# Fitting a nanobody to ribosomal protein eL14

This site on the large ribosomal subunit protein eL14 mixes acidic and basic side chains with small nonpolar patches. A binder has to cover the greasy parts while giving any charge it buries a partner to replace the lost water. All structures and binding effects described here were computed, and none was measured.

Target sequence: MVFRRFVEVGRVAYISFGPHAGKLVAIVDVIDQNRALVDGPCTRVRRQAMPFKCMQLTDFILKFPHSARQKYVRKAWEKADINTKWAATRWAKKIDARERKAKMTDFDRFKVMKAKKMVSFQMYVCI

Starting nanobody (VHH): QVQLVETGGGLVQPGGSLRLSCAASGFTFDDYIMGWARQVPGKGLEWVSYIYTSGKANYQDSVKGRFTISRDNAKSTVYLQMNSLKPEDTAVYYCATNFYYGPSGYTADSWGQGTQVTVSS

Here is the predicted structure of the unmutated complex.
Amino acid sequence: MVFRRFVEVGRVAYISFGPHAGKLVAIVDVIDQNRALVDGPCTRVRRQAMPFKCMQLTDFILKFPHSARQKYVRKAWEKADINTKWAATRWAKKIDARERKAKMTDFDRFKVMKAKKMVSFQMYVCI
Amino acid sequence: QVQLVETGGGLVQPGGSLRLSCAASGFTFDDYIMGWARQVPGKGLEWVSYIYTSGKANYQDSVKGRFTISRDNAKSTVYLQMNSLKPEDTAVYYCATNFYYGPSGYTADSWGQGTQVTVSS
Repeated sequence: MVFRRFVEVGRVAYISFGPHAGKLVAIVDVIDQNRALVDGPCTRVRRQAMPFKCMQLTDFILKFPHSARQKYVRKAWEKADINTKWAATRWAKKIDARERKAKMTDFDRFKVMKAKKMVSFQMYVCI
Repeated sequence: QVQLVETGGGLVQPGGSLRLSCAASGFTFDDYIMGWARQVPGKGLEWVSYIYTSGKANYQDSVKGRFTISRDNAKSTVYLQMNSLKPEDTAVYYCATNFYYGPSGYTADSWGQGTQVTVSS
């Protein structure tokens, strides 16, 4: 039987929890049974130790040596075009749709609390 | 402190061309994905194009083949060459740095002030 996804050097993972929730990272090394060293140079995640339970594995695998410098991780990520490929997945589209619904709800709450007396984003450009 | 300054907007007839420039400062330009987004009147922000540090470019389907993004790392500047402009391209165009896909779609760390592009007959 073939397992679909393994923790391995180069595996791209989705962060489920924490300050970087919703971002993608690459696994650059396995620290121990519970943690990996991750790096997301193209997604605003600095290299750090992260528990496996905070992440979900994707089907994307990058090719670089273990503990590769951030420069090499970035080059591999860009060569594989992970940002665009992830955005096209059904998984990412479901997340995006869910977030758009949440934003509409938050906007409605804002209108109730403060009244929409606002400067539209476009007003900066009329000078 | 990150600064992004867009220039090159203006009024143009349909089928015309414009070249937008975005001068960047306050960060290591060479290490960041740069991009353009636009605010169409009556709609939210939508991404237009982004360029990897390698120079590899990506485009929204509606502008593919008409727009070309490029970067000059020596000048810390990103460009958007817009050809065959259509009235639906009318928008405020924003330069953005550290462009990435997040939980709410494409986003960026910092945005410029924007430059108006108007395409009208």

Positions are counted sequentially along each chain, with no antibody numbering scheme. Each mutant was made from the best design so far, called the reference, and compared with it.

## The CDR2 face and the tip of CDR3

The first mutant combined Y50F and P103N. Binder Y50 had hydrogen-bonded to target T84, and P103 had rested on target G22. The pair was expected to help, and it became the reference. F50 lay against target N83, whose backbone gained a hydrogen bond from binder Y52. N103 hydrogen-bonded to target Y14, touched I95 and E99, and made a backbone-to-backbone bond with D96. Either change could have supplied the gain.

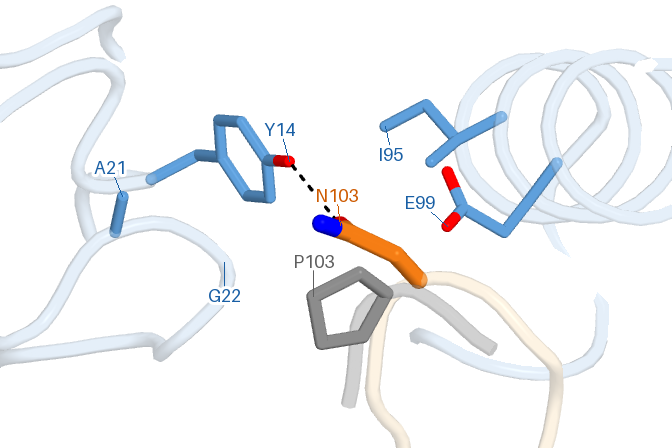
P103N, with the old side chain in gray, the new one in orange, and target Y14, A21, G22, I95 and E99 in blue. The close-ups each come from a single predicted structure, whose polar contacts are dashed; the text goes by what most predictions agree on, which may be fewer bonds.

Y52K and S54R came next. The Y52 ring had lain on target E78, D81 and N83, hydrogen-bonding to the latter two, while the S54 backbone bonded to target E78. These changes were expected to hurt badly, and the mutant could not be placed reliably. Positive charges look sensible beside acids, but perhaps could not replace a fitted ring.

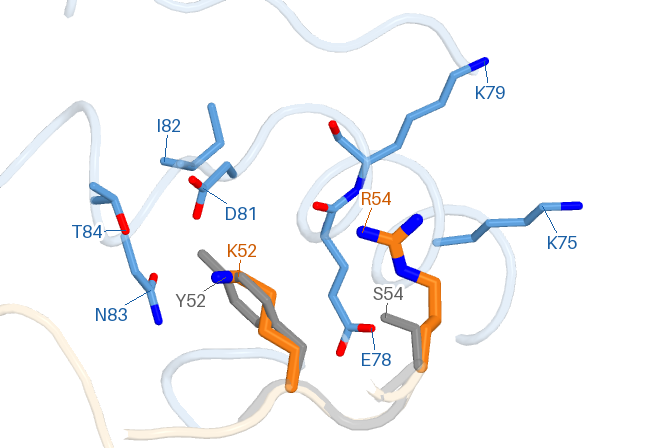
Y52K and S54R laid onto the earlier pose, near target E78, K79, D81 and N83.

Y52W replaced the same tyrosine, alongside D109Y at a position with no steady target contact. This was expected to hurt severely, and no dependable pose emerged. Tryptophan is bulkier and lacks the hydroxyl, which may have mattered, although D109Y could share the blame.

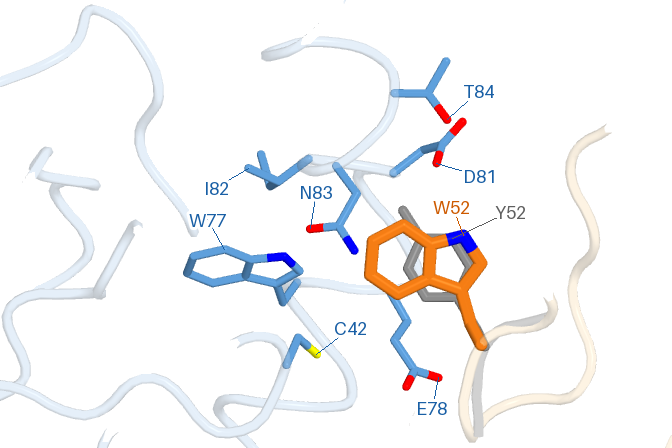
Y52W overlaid on the earlier pose, with target E78, D81 and N83.

G102E added an acid where glycine had only grazed target G22. The change was expected to hurt. E102 leaned on target K23 and its loop neighbours gained contacts, but binder D31, Y32 and F50 lost interactions with target R74, R44 and N83, respectively. The local gains apparently came at the expense of the wider fit.

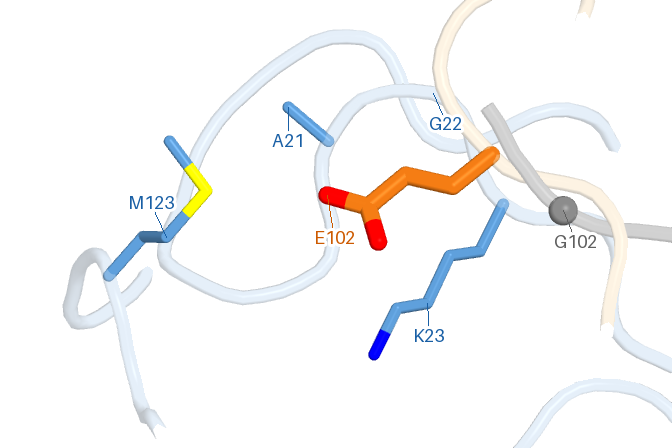
G102E beside target A21, G22, K23 and M123.

Y52L and T53H altered both the ring lying against target D81 and N83 and a threonine that touched and hydrogen-bonded to target E78. Together they were expected to hurt greatly. With no trustworthy pose, the loss of both hydroxyls beside the acids is only a plausible explanation.

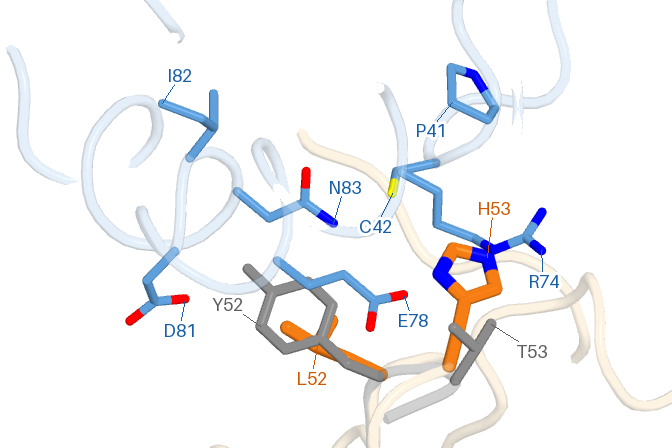
Y52L and T53H laid onto the earlier pose, near target R74, E78, D81 and N83.

## CDR3 between target Y14 and R44

N103P restored proline in place of the asparagine that had reached target Y14, I95, D96 and E99. It was expected to make little difference, and the reference kept N103. Proline settled back on target G22. Since this mutant differed from the start only by Y50F, that change probably accounted for most of the earlier gain.

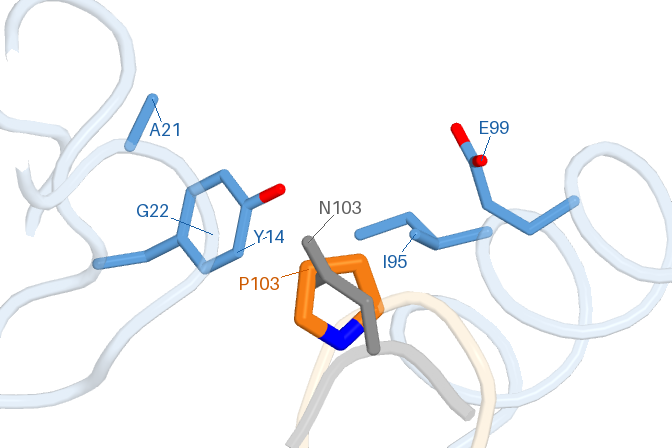
N103P among target Y14, A21, G22, I95 and E99.

N98D and N103S changed an asparagine resting on target R44 and the one bonded to target Y14. The combination was expected to hurt. D98 formed a salt bridge with R44, but S103 only skimmed the target, and binder F50 lost target N83. The new ion pair apparently did not cover the costs, though the two changes were not separated.

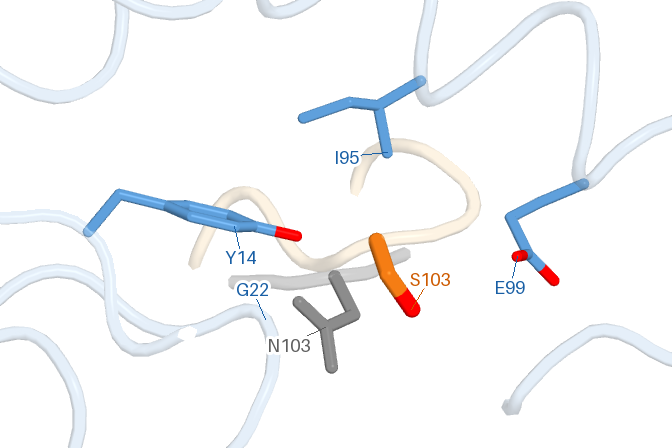
N103S with target Y14, G22, I95 and E99.

S54Y was paired with Y100D. The S54 backbone had bonded to target E78, and Y100 had covered target K23 and T43. This mutant was expected to hurt binding heavily, and its placement was uncertain. Crowding at position 54 and loss of the ring at 100 are both possible causes.

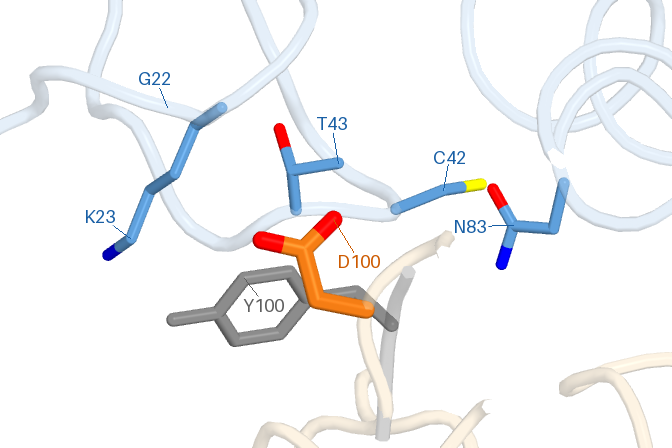
Y100D overlaid on the earlier pose, near target K23, C42 and T43.

N98G removed the side chain that had leaned on target R44. This was expected to help, and it was carried forward. G98 hardly reached the arginine, but the pose shifted and binder Y100 and D109 both closed against it. The extra room or backbone freedom may have let them fit better.

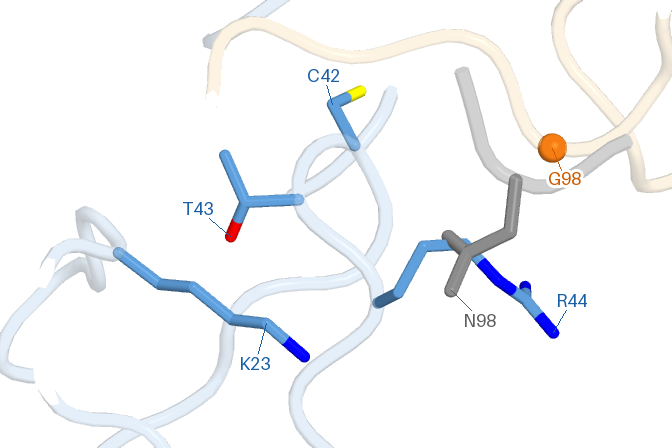
N98G near target K23, C42, T43 and R44.

I33V, N103R and D109E arrived together. I33 had touched target C42, N103 had hydrogen-bonded to target Y14, and D109 had formed a salt bridge with target R44. The trio was expected to help, and all three entered the reference. V33 and E109 kept their predecessors' contacts, while R103 stretched across target A21, G22, I95 and E99. Binder Y101 gained a hydrogen bond to target D96, and Y100 left target R44. Arginine's long chain and positive tip may suit a nonpolar patch bordered by an acid, but no change was isolated.

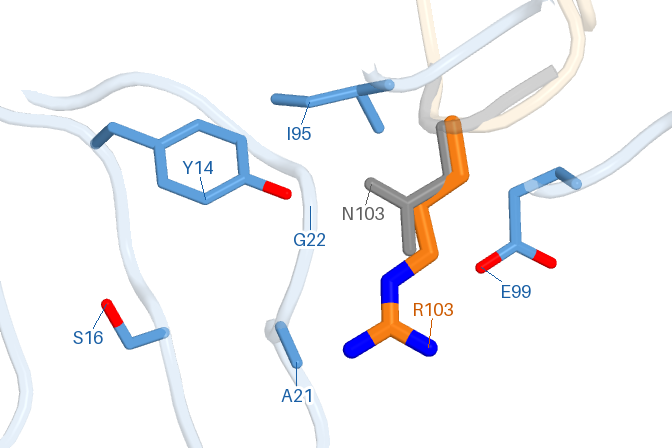
N103R with target Y14, A21, G22, I95 and E99.

## The aromatic residues around target N83

Y52W was then combined with R103M. Y52 still lay on target E78, D81 and N83, and R103 on the patch around target I95. The pair was expected to hurt substantially, and it gave no reliable pose. Both W52 mutants had now fared poorly with different companions, which cast suspicion on the tryptophan.

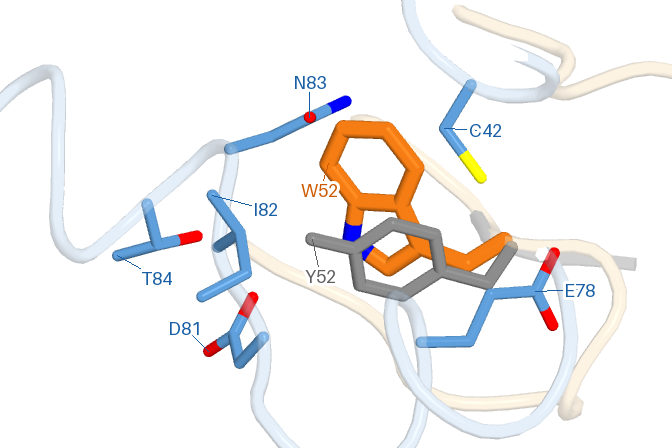
Y52W laid onto the earlier pose, beside target C42, E78, D81 and N83.

Another mutant carried N58D, Y101R and A108V. N58 had hydrogen-bonded to target D81 and T84, Y101 had covered target W86, A87 and A92 while bonding to D96, and A108 had brushed target C126. The set was expected to hurt badly, leaving the binding mode unresolved. An acid facing D81 or a charge on the nonpolar patch could each be responsible.

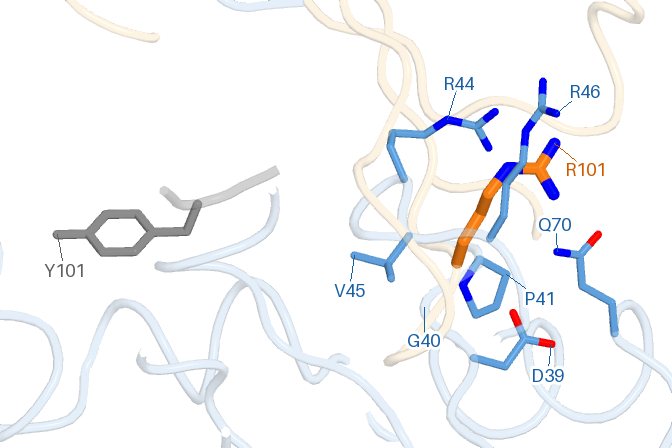
Y101R overlaid on the earlier pose, with target D39, P41, R44 and R46.

F50L alone replaced the ring resting on target N83. It was expected to hurt a great deal, and the nanobody had no convincing placement. Leucine is also hydrophobic, so this position probably needed the flat shape or reach shared by phenylalanine and tyrosine.

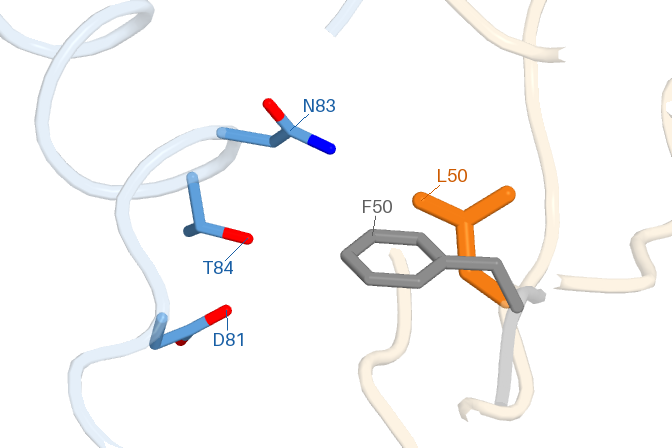
F50L beside target D81, N83 and T84.

F50L also appeared with Y52H and F99H. F50 and Y52 had both lain against target N83, whereas F99 had only grazed target C42 and N83. These changes were expected to hurt severely, and no pose could be trusted. F50L had been enough for that, so little could be learned about either histidine.

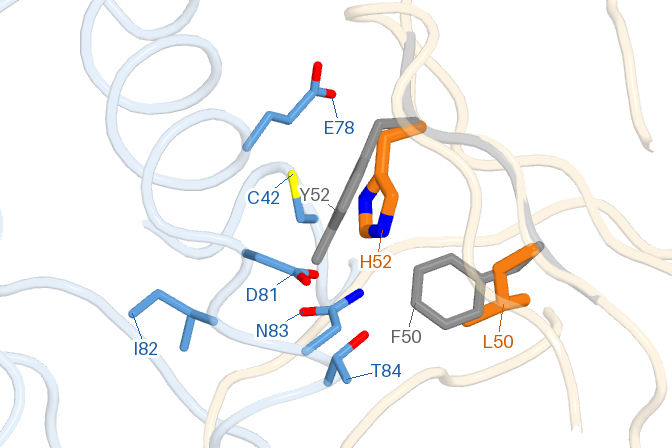
Y52H and F50L laid onto the earlier pose, near target E78, D81, N83 and T84.

Y100K exchanged the ring covering target K23 and T43 for lysine. This single change was expected to hurt greatly, and the complex could not be modelled with confidence. Repulsion from K23 is possible, but the D100 mutant had also done poorly, making loss of the ring the simpler shared explanation.

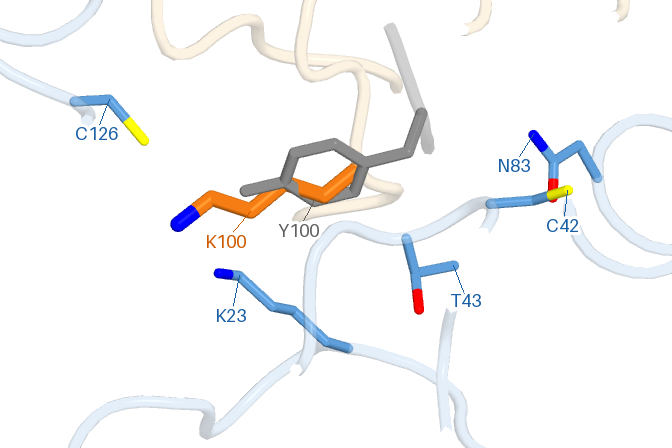
Y100K overlaid on the earlier pose, with target K23, C42 and T43.

F99L shrank a residue that made only glancing contact with target C42 and N83. The change was expected to hurt heavily. L99 made the same faint contacts, and binder T53 lost its packing against target E78. The contacts do not explain so large an effect, though the ring may have supported the loop's shape.

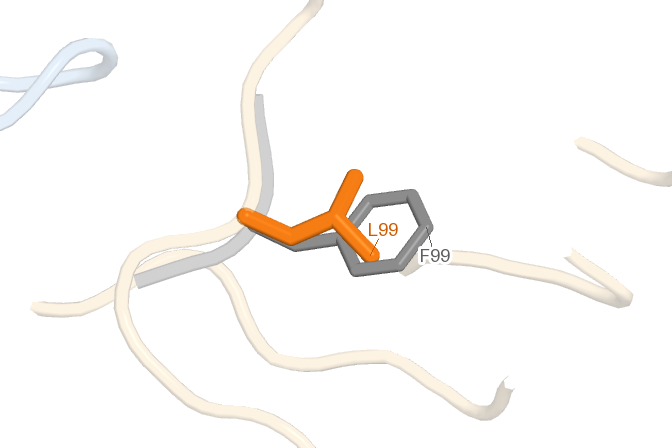
F99L, with no target residue close enough to be drawn.

## The loops against the target's helices

Y32Q, G98N and Y101Q were made together. Y32 had touched and hydrogen-bonded to target R44, G98 had scarcely reached it, and Y101 had spanned target W86, A87, A92 and D96. The three were expected to hurt substantially. Q32 and N98 both engaged R44, but Q101 touched only target N83 and W86. The pose shifted, bringing binder L45, Y94 and W111 onto target F107 and breaking the salt bridge from binder D31 to target R74. Poorer coverage of the nonpolar patch and reversal of N98G may both have contributed.

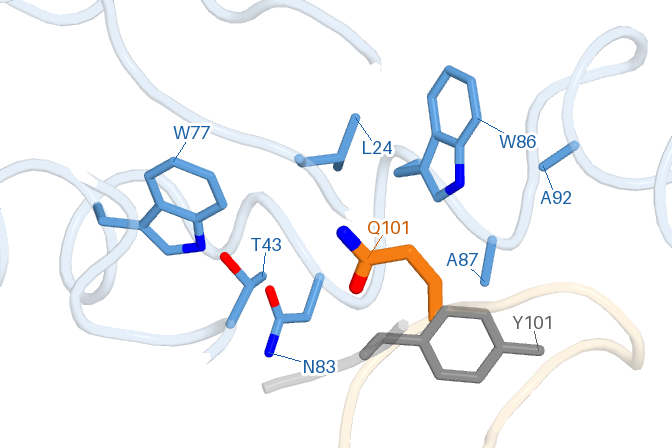
Y101Q among target N83, W86, A87 and A92.

S54I and T107G replaced a serine bonded to target E78 through both backbone and hydroxyl, and a threonine just brushing target C126. They were expected to hurt badly. I54 kept the backbone bond and pressed on target E78 and K79, while G107 had no steady contact. In the shifted pose, binder Y100 gained target R44, but binder Y32 lost it and V33 left target C42. Either bulk at 54 or a looser CDR3 could have displaced CDR1.

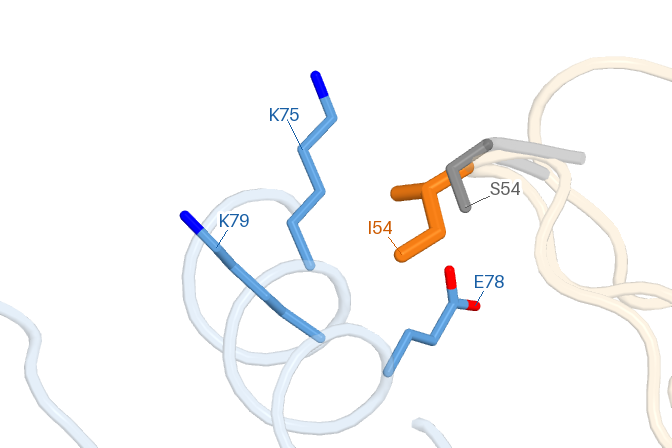
S54I near target K75, E78 and K79, with the old binder laid onto the new pose.

## The whole interface

The best design carried I33V, Y50F, N98G, N103R and D109E. Together these were expected to help greatly relative to the start, and the interface was predicted with confidence.

Final sequence: QVQLVETGGGLVQPGGSLRLSCAASGFTFDDYVMGWARQVPGKGLEWVSFIYTSGKANYQDSVKGRFTISRDNAKSTVYLQMNSLKPEDTAVYYCATGFYYGRSGYTAESWGQGTQVTVSS

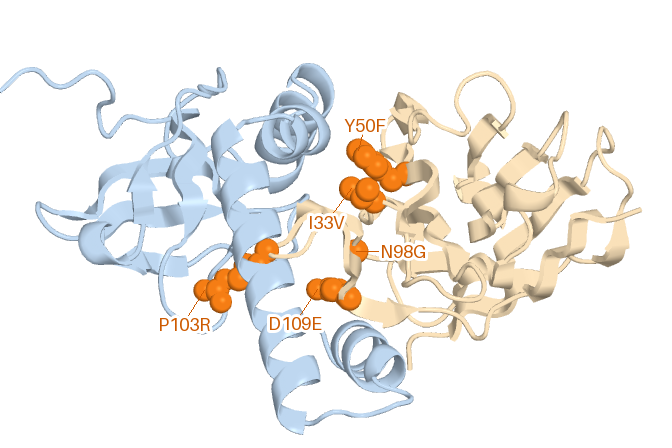
The final complex, with the target in pale blue, the binder in pale orange, and the side chains that differ from the start as orange spheres.

In CDR2, the predictions favored phenylalanine at 50 against target N83 and tyrosine at 52 against target E78, D81 and N83. Small hydroxyl side chains at 53 and 54 bonded to target E78, and N58 to target D81 and T84. In CDR3, they favored glycine at 98, phenylalanine at 99, tyrosine at 100 over target K23 and T43, and tyrosine at 101 over target W86, A87 and A92. The evidence was cleanest at 50, 98, 99 and 100, which were each changed alone.

Around that core, binder D31 paired with target R74, and binder Y32 and E109 held target R44. Position 103 was more tolerant, with proline and asparagine about equal and arginine present in the best design. The predictions argued against replacing the core rings with aliphatic or charged side chains, putting glutamate at 102 and, less certainly, enlarging 54. They favored keeping the fitted rings and short hydrogen-bonding side chains over adding a charge simply because its opposite lay nearby.